User: The target is a DUF4783 domain-containing protein from unclassified Labrenzia.

Target sequence: MKKVLLLGFLICMTWSSPTLACTVNGKDWAGAVNGVLEAFKNGKYQDVKEIIKENIRVENGQEFQKLVSDLEEYEPDGFDKCRIFMREERPPIVEKLIFQFMGTDGNGIFVYLLVVDGGREFKSGIQILRVSTDIEDILKIWSNS

Starting antibody Fv, numbered sequentially along each chain: VH: QVQLQESGAEVMKPGASVKISCKATGYTFTKHWMEWVKQRPGHGLEWIGEINPKLGETYYNEKFKGKATFTADTSSNTAYMQLSSLTSEDSAVYYCARRSKRDRYWGQGTTLTVSS VL: DIELTQSPATLSVTPGDSVSLSCRASQSIFQSLHWYQQKSHESPRLLIKYASESMSGIPSRFSGSGSGTDFTLSINSVETEDFGMYFCQQTHSDEHTFGGGTKLEIK

All structures and binding effects here are computed estimates that only experiments could confirm.

Compare the VL S93P variant with the starting design, our first template: which should bind more tightly?

Model: The template, by a wide predicted margin. VL S93, in CDR-L3, only grazes target K41, and the variant cannot be placed reliably on the target. Proline may distort the loop beside VL H92, whose backbone hydrogen-bonds to K41.

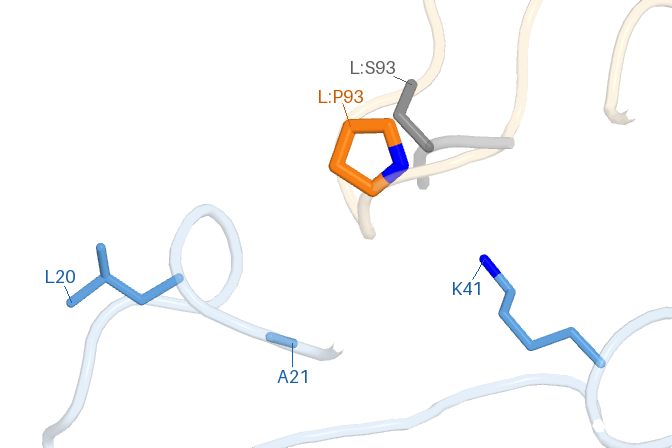
VL S93P near target L20, A21 and K41, with the old side chain gray, the new one orange and target residues blue. Each close-up shows one of several predicted models, with close polar atoms joined by dashes; the text counts only contacts that most of the models share.

User: Does VH K31R with VL S32R/D94G reduce affinity?

Model: Yes, predicted affinity falls sharply. In the template, VH K31 forms a salt bridge with target D105, VL S32 hydrogen-bonds to target E38 and N42, and VL D94 pairs with target K81. The variant has no dependable binding mode. Arginine may crowd the serine's site, and glycine cannot form a salt bridge, but their effects cannot be separated.

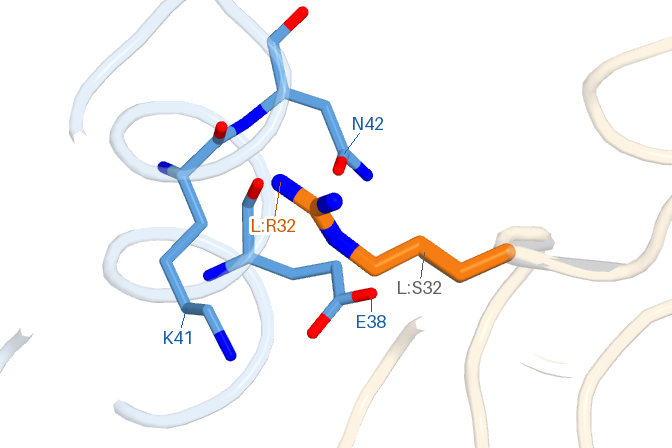
VL S32R, laid onto the template's pose, with target E38, K41 and N42.

User: How would you rate VH Y59W?

Model: Most likely beneficial for predicted binding, and it becomes the template. The CDR-H2 tyrosine rests against target P18 and K81; tryptophan keeps K81 and meets target W15 in place of P18. VH R99 also settles against target D80. The larger ring probably covers more nonpolar surface, including the lysine's hydrocarbon stem.

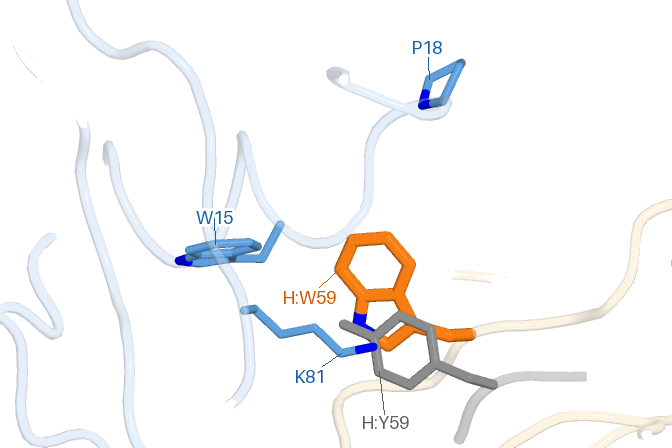
VH Y59W with target W15, P18 and K81.

User: Might VH W33F be expected to bind more poorly?

Model: Yes, poorer binding is expected, so the template stays. VH W33, in CDR-H1, hydrogen-bonds to target D80 and lies against D80, K81 and T104. Phenylalanine lacks the ring NH and loses both that bond and the T104 contact, which may be the cost in this template.

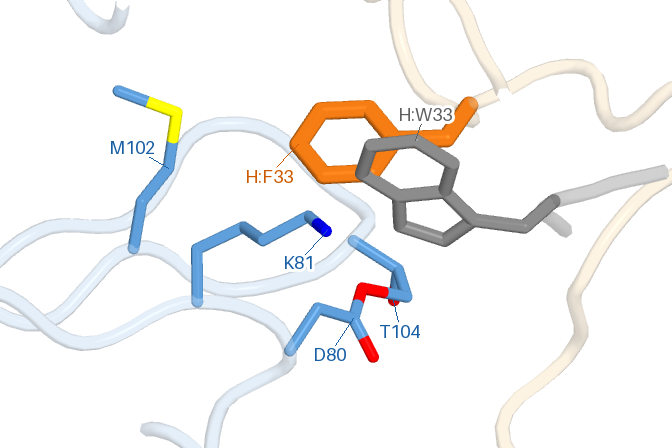
VH W33F with target D80, K81, M102 and T104.

User: Estimate whether VH W33F with VL I29V/S93I improves, impairs or maintains binding.

Model: It likely impairs predicted binding severely, and is dropped. VH F33 touches target D80, K81 and T104 without the hydrogen bond. VL position 29, in CDR-L1, skims target E38 either way, and VL I93 adds faint contact with target A21 and K41. VH K31 gains a backbone hydrogen bond to T104, while VH K101 loses its bond to the K41 backbone. These modest changes hardly explain so large a drop.

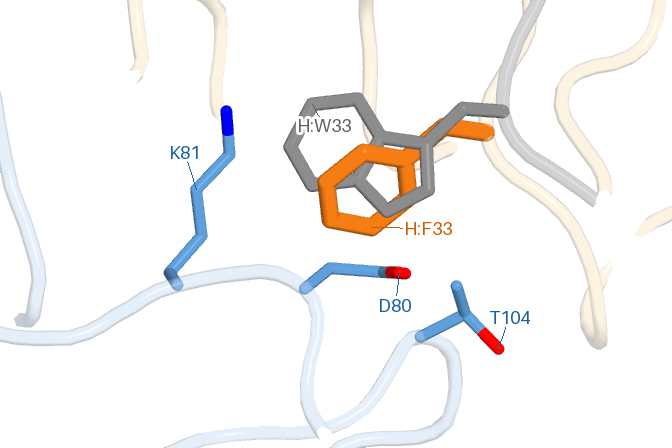
VH W33F with target D80, K81 and T104.

User: Which should bind more tightly, VH R102P or the template?

Model: The variant is predicted to, and becomes the template. Yet the CDR-H3 arginine's salt bridge with target D77 disappears, proline makes no lasting contact, and VL F30 loses touch with target G35. Contacts don't explain the gain; proline may stiffen the loop in a useful shape.

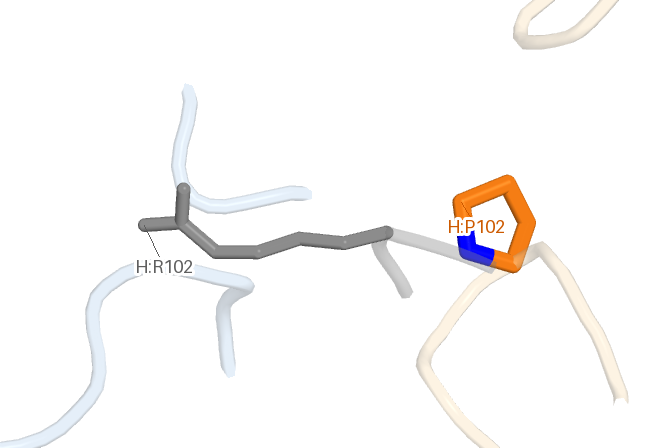
VH R102P, with the old binder laid onto the new pose and no target residue close enough to draw.

User: Does VL S93I alone reduce affinity?

Model: Yes, computed affinity decreases, so serine stays. Isoleucine trades a slight touch on target K41 for packing against target A21, and VL D94 regains its salt bridge with target K81. Both look helpful, leaving the loss unexplained.

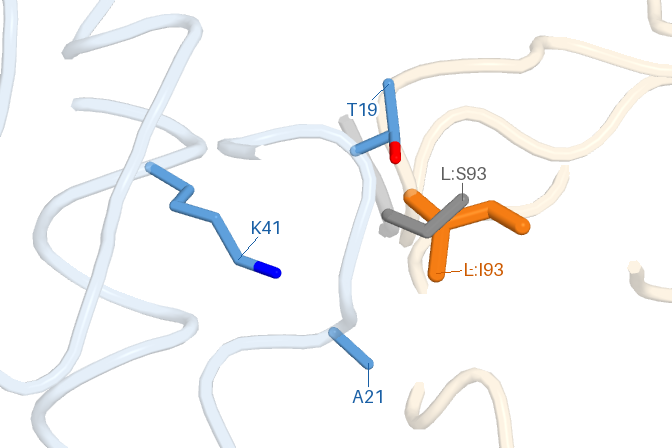
VL S93I with target T19, A21 and K41.

User: Rate VH W33F now that the template carries VH P102.

Model: Most likely neutral for predicted binding, and not adopted. Tryptophan hydrogen-bonds to target D80 and touches K81, M102 and T104. Phenylalanine gives up the bond but lies against D80, K81 and T104, while VH W59 takes over M102. That redistribution may offset the loss.

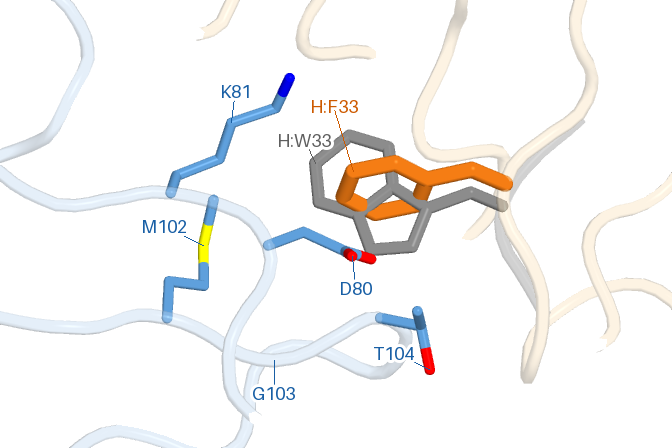
VH W33F with target D80, K81, M102, G103 and T104.

User: Might VH N52S bind more poorly?

Model: No, binding should be similar, and the template stands. Here the CDR-H2 asparagine only brushes target T104, D105 and G106, so little seems lost when the shorter serine falls out of reach. Nearby, VH W33 picks up target G103, and VH L55 and W59 reach target M102.

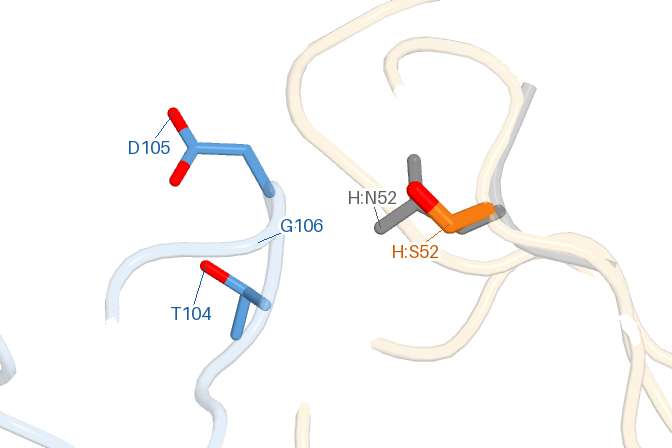
VH N52S with target T104, D105 and G106.

User: What is your estimate for VL S93R?

Model: It likely maintains predicted binding, and is not kept. Serine grazes target K41; arginine grazes K41 and T23 without finding a charged partner. VH K101 gains a hydrogen bond to the target G78 backbone and VL F30 recovers target G35, with no evident net benefit. The site appears to have room for a long, flexible side chain.

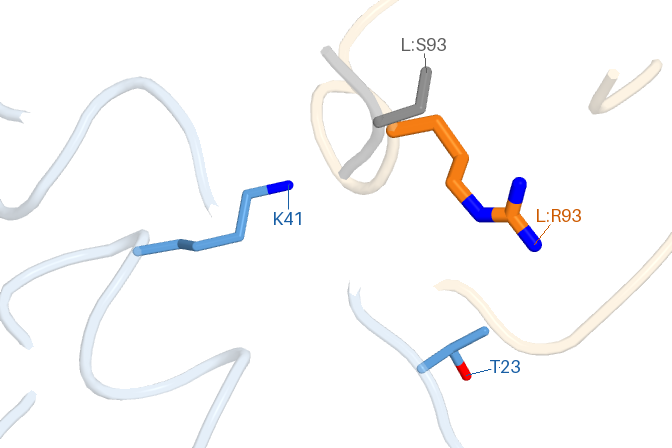
VL S93R with target T23 and K41.

User: Compare VH W33F plus VL I29V/S93I with the current template: which should bind more tightly?

Model: The variant is predicted to, and all three mutations enter the template. VH F33 again gives up the hydrogen bond to target D80 but lies against D80, K81 and T104. VL V29 and I93, like their predecessors, only skim target E38 and K41, respectively. Elsewhere, VL T91 gains a backbone hydrogen bond to K41 and VL D94 pairs with K81. VH K101 switches from the backbones of target K41 and F79 to that of G78, and VH W59 leaves target W15.

The same trio fared far worse before VH R102P, so its effect seems to depend on CDR-H3. Neither VH W33F nor VL S93I helps alone, and VL I29V is never isolated, so the credit belongs to the combination.

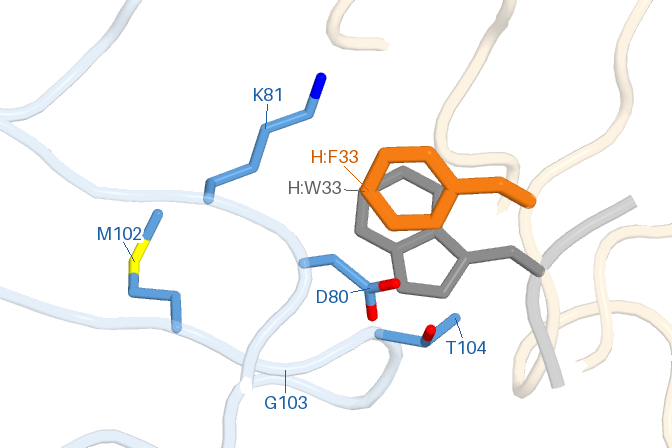
VH W33F with target D80, K81, M102, G103 and T104.

User: Does VH E57D with VL F30V/E95N reduce affinity?

Model: Yes, greatly in the prediction, so the template holds. VL F30 spreads across target helix residues N34, G35 and E38, whereas valine reaches only E38. VH position 57 goes from no regular contact to brushing target M102, and VL position 95 stays clear of the target. The antibody also repositions, bringing VH E50 near the like-charged target D80, and VH K101 loses its bond to target G78. Reduced helix coverage and repulsion are plausible causes, though no single mutation can be blamed.

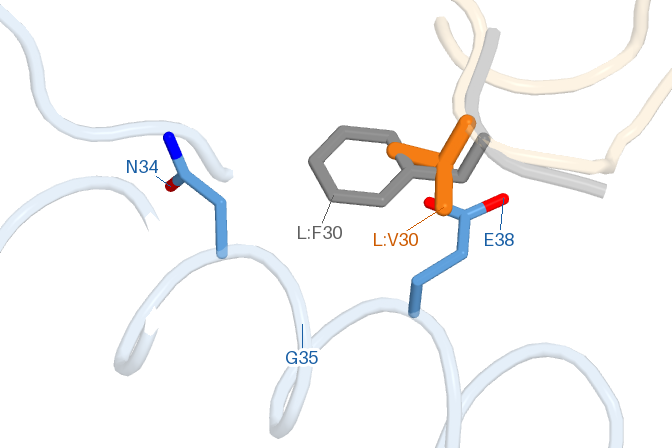
VL F30V with target N34, G35 and E38.

User: How does VL T91N rate?

Model: Most likely very harmful to predicted binding, and it is set aside. The CDR-L3 threonine's backbone hydrogen-bonds to target K41, while asparagine only lightly meets K41 and N42. VL D94 loses its salt bridge with target K81, and VH K101 returns from target G78 to K41 and F79. The branched threonine may hold this loop in position for both VL interactions.

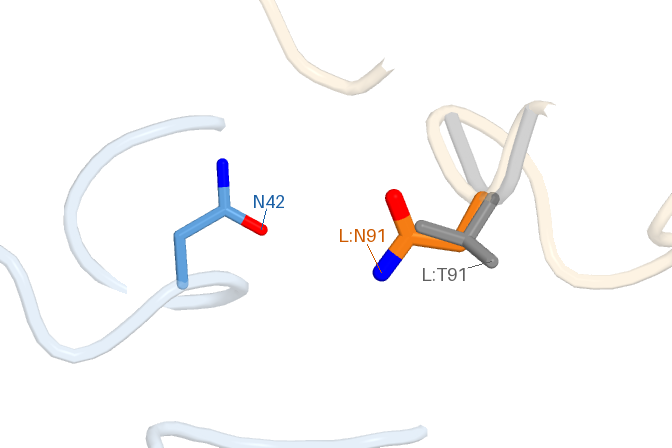
VL T91N with target N42.

User: Would you expect VL Q31S to bind more poorly?

Model: No, similar binding is expected, and glutamine stays. Neither residue at this CDR-L1 position engages the target consistently. VH K101 again moves from target G78 to K41 and F79, suggesting that this switch costs little in itself.

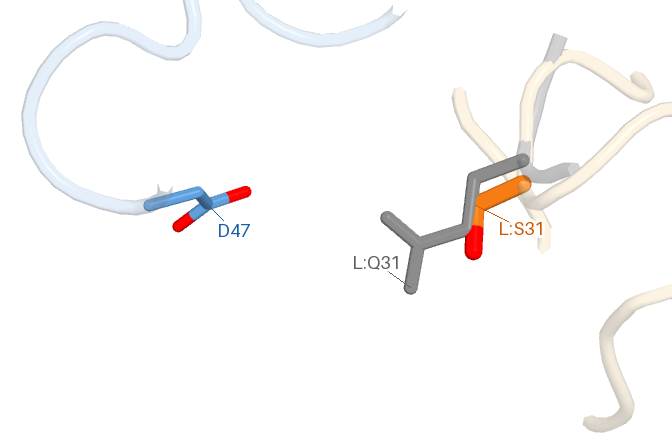
VL Q31S with target D47.

User: Estimate whether VH R104T improves, impairs or maintains binding.

Model: It likely impairs predicted binding, so arginine remains. Neither side chain holds a contact with the target, though VH K101 moves its hydrogen bond from the target G78 backbone to that of D77. The effect is probably indirect, perhaps through the shape or charge of CDR-H3.

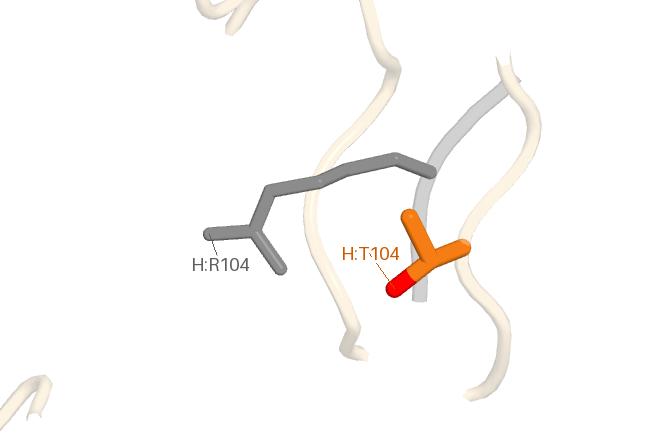
VH R104T, with no target residue close enough to draw.

User: Which should bind more tightly, VH W59T with VL F30Q/Y50S or the template?

Model: The template, by far, in the prediction. VH W59 covers target K81, VL F30 covers the N34, G35 and E38 patch, and VL Y50 in CDR-L2 lies against target N42 and K44. With all three rings replaced by smaller polar groups, no trustworthy complex emerges. Lost packing is the likely reason, but each mutation's share is unknown.

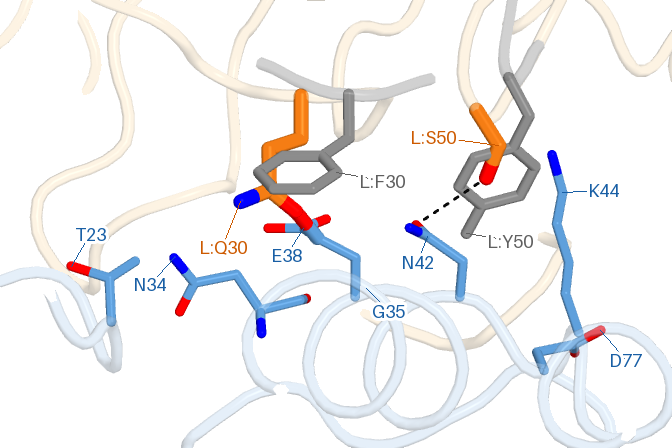
VL F30Q/Y50S with target T23, N34, G35, E38, N42, K44 and D77.

User: Which design is best overall?

Model: The one carrying VH W33F/Y59W/R102P and VL I29V/S93I. It is predicted to bind far better than the start, with moderate confidence in its interface.

Its sequence: VH: QVQLQESGAEVMKPGASVKISCKATGYTFTKHFMEWVKQRPGHGLEWIGEINPKLGETWYNEKFKGKATFTADTSSNTAYMQLSSLTSEDSAVYYCARRSKPDRYWGQGTTLTVSS VL: DIELTQSPATLSVTPGDSVSLSCRASQSVFQSLHWYQQKSHESPRLLIKYASESMSGIPSRFSGSGSGTDFTLSINSVETEDFGMYFCQQTHIDEHTFGGGTKLEIK

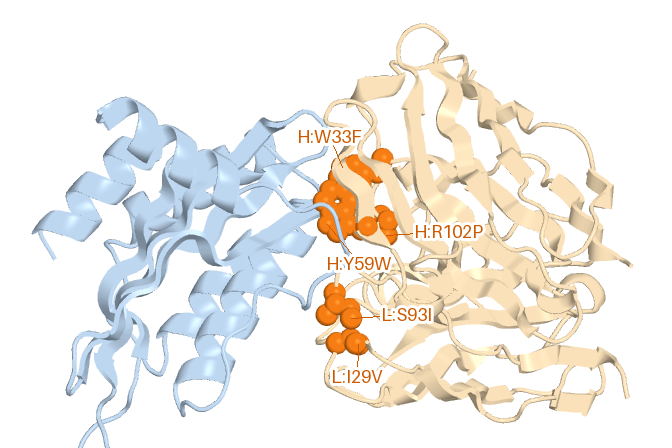
The final complex, with the target pale blue, the antibody pale orange and side chains that differ from the start as orange spheres.

User: What does this target want from a binder?

Model: The predictions favor aromatic packing and matched charges on two patches. Around target D80, K81 and T104, they favor rings at VH 33 and 59, with tryptophan ahead of tyrosine at 59. Acidic VH E50 and VL D94 pair with K81, while basic VH R99 and K101 pair with target D80 and E75.

Along the target's N34 to K44 stretch, VL F30 and Y50 supply flat rings, VL S32 and H92 hydrogen-bond to E38, and VL E53 pairs with K44. The backbones of VL T91 and H92 hold K41.

Proline at VH 102 and arginine at VH 104 are favored without touching the target, while VH 52 and VL 31 tolerate serine. The predictions argue against proline at VL 93, asparagine at VL 91, and combinations that strip the aromatic rings or replace several polar contacts together. They favor VH F33 and VL I93 only alongside VL V29 and VH P102, so a mutation is worth reassessing whenever the template changes.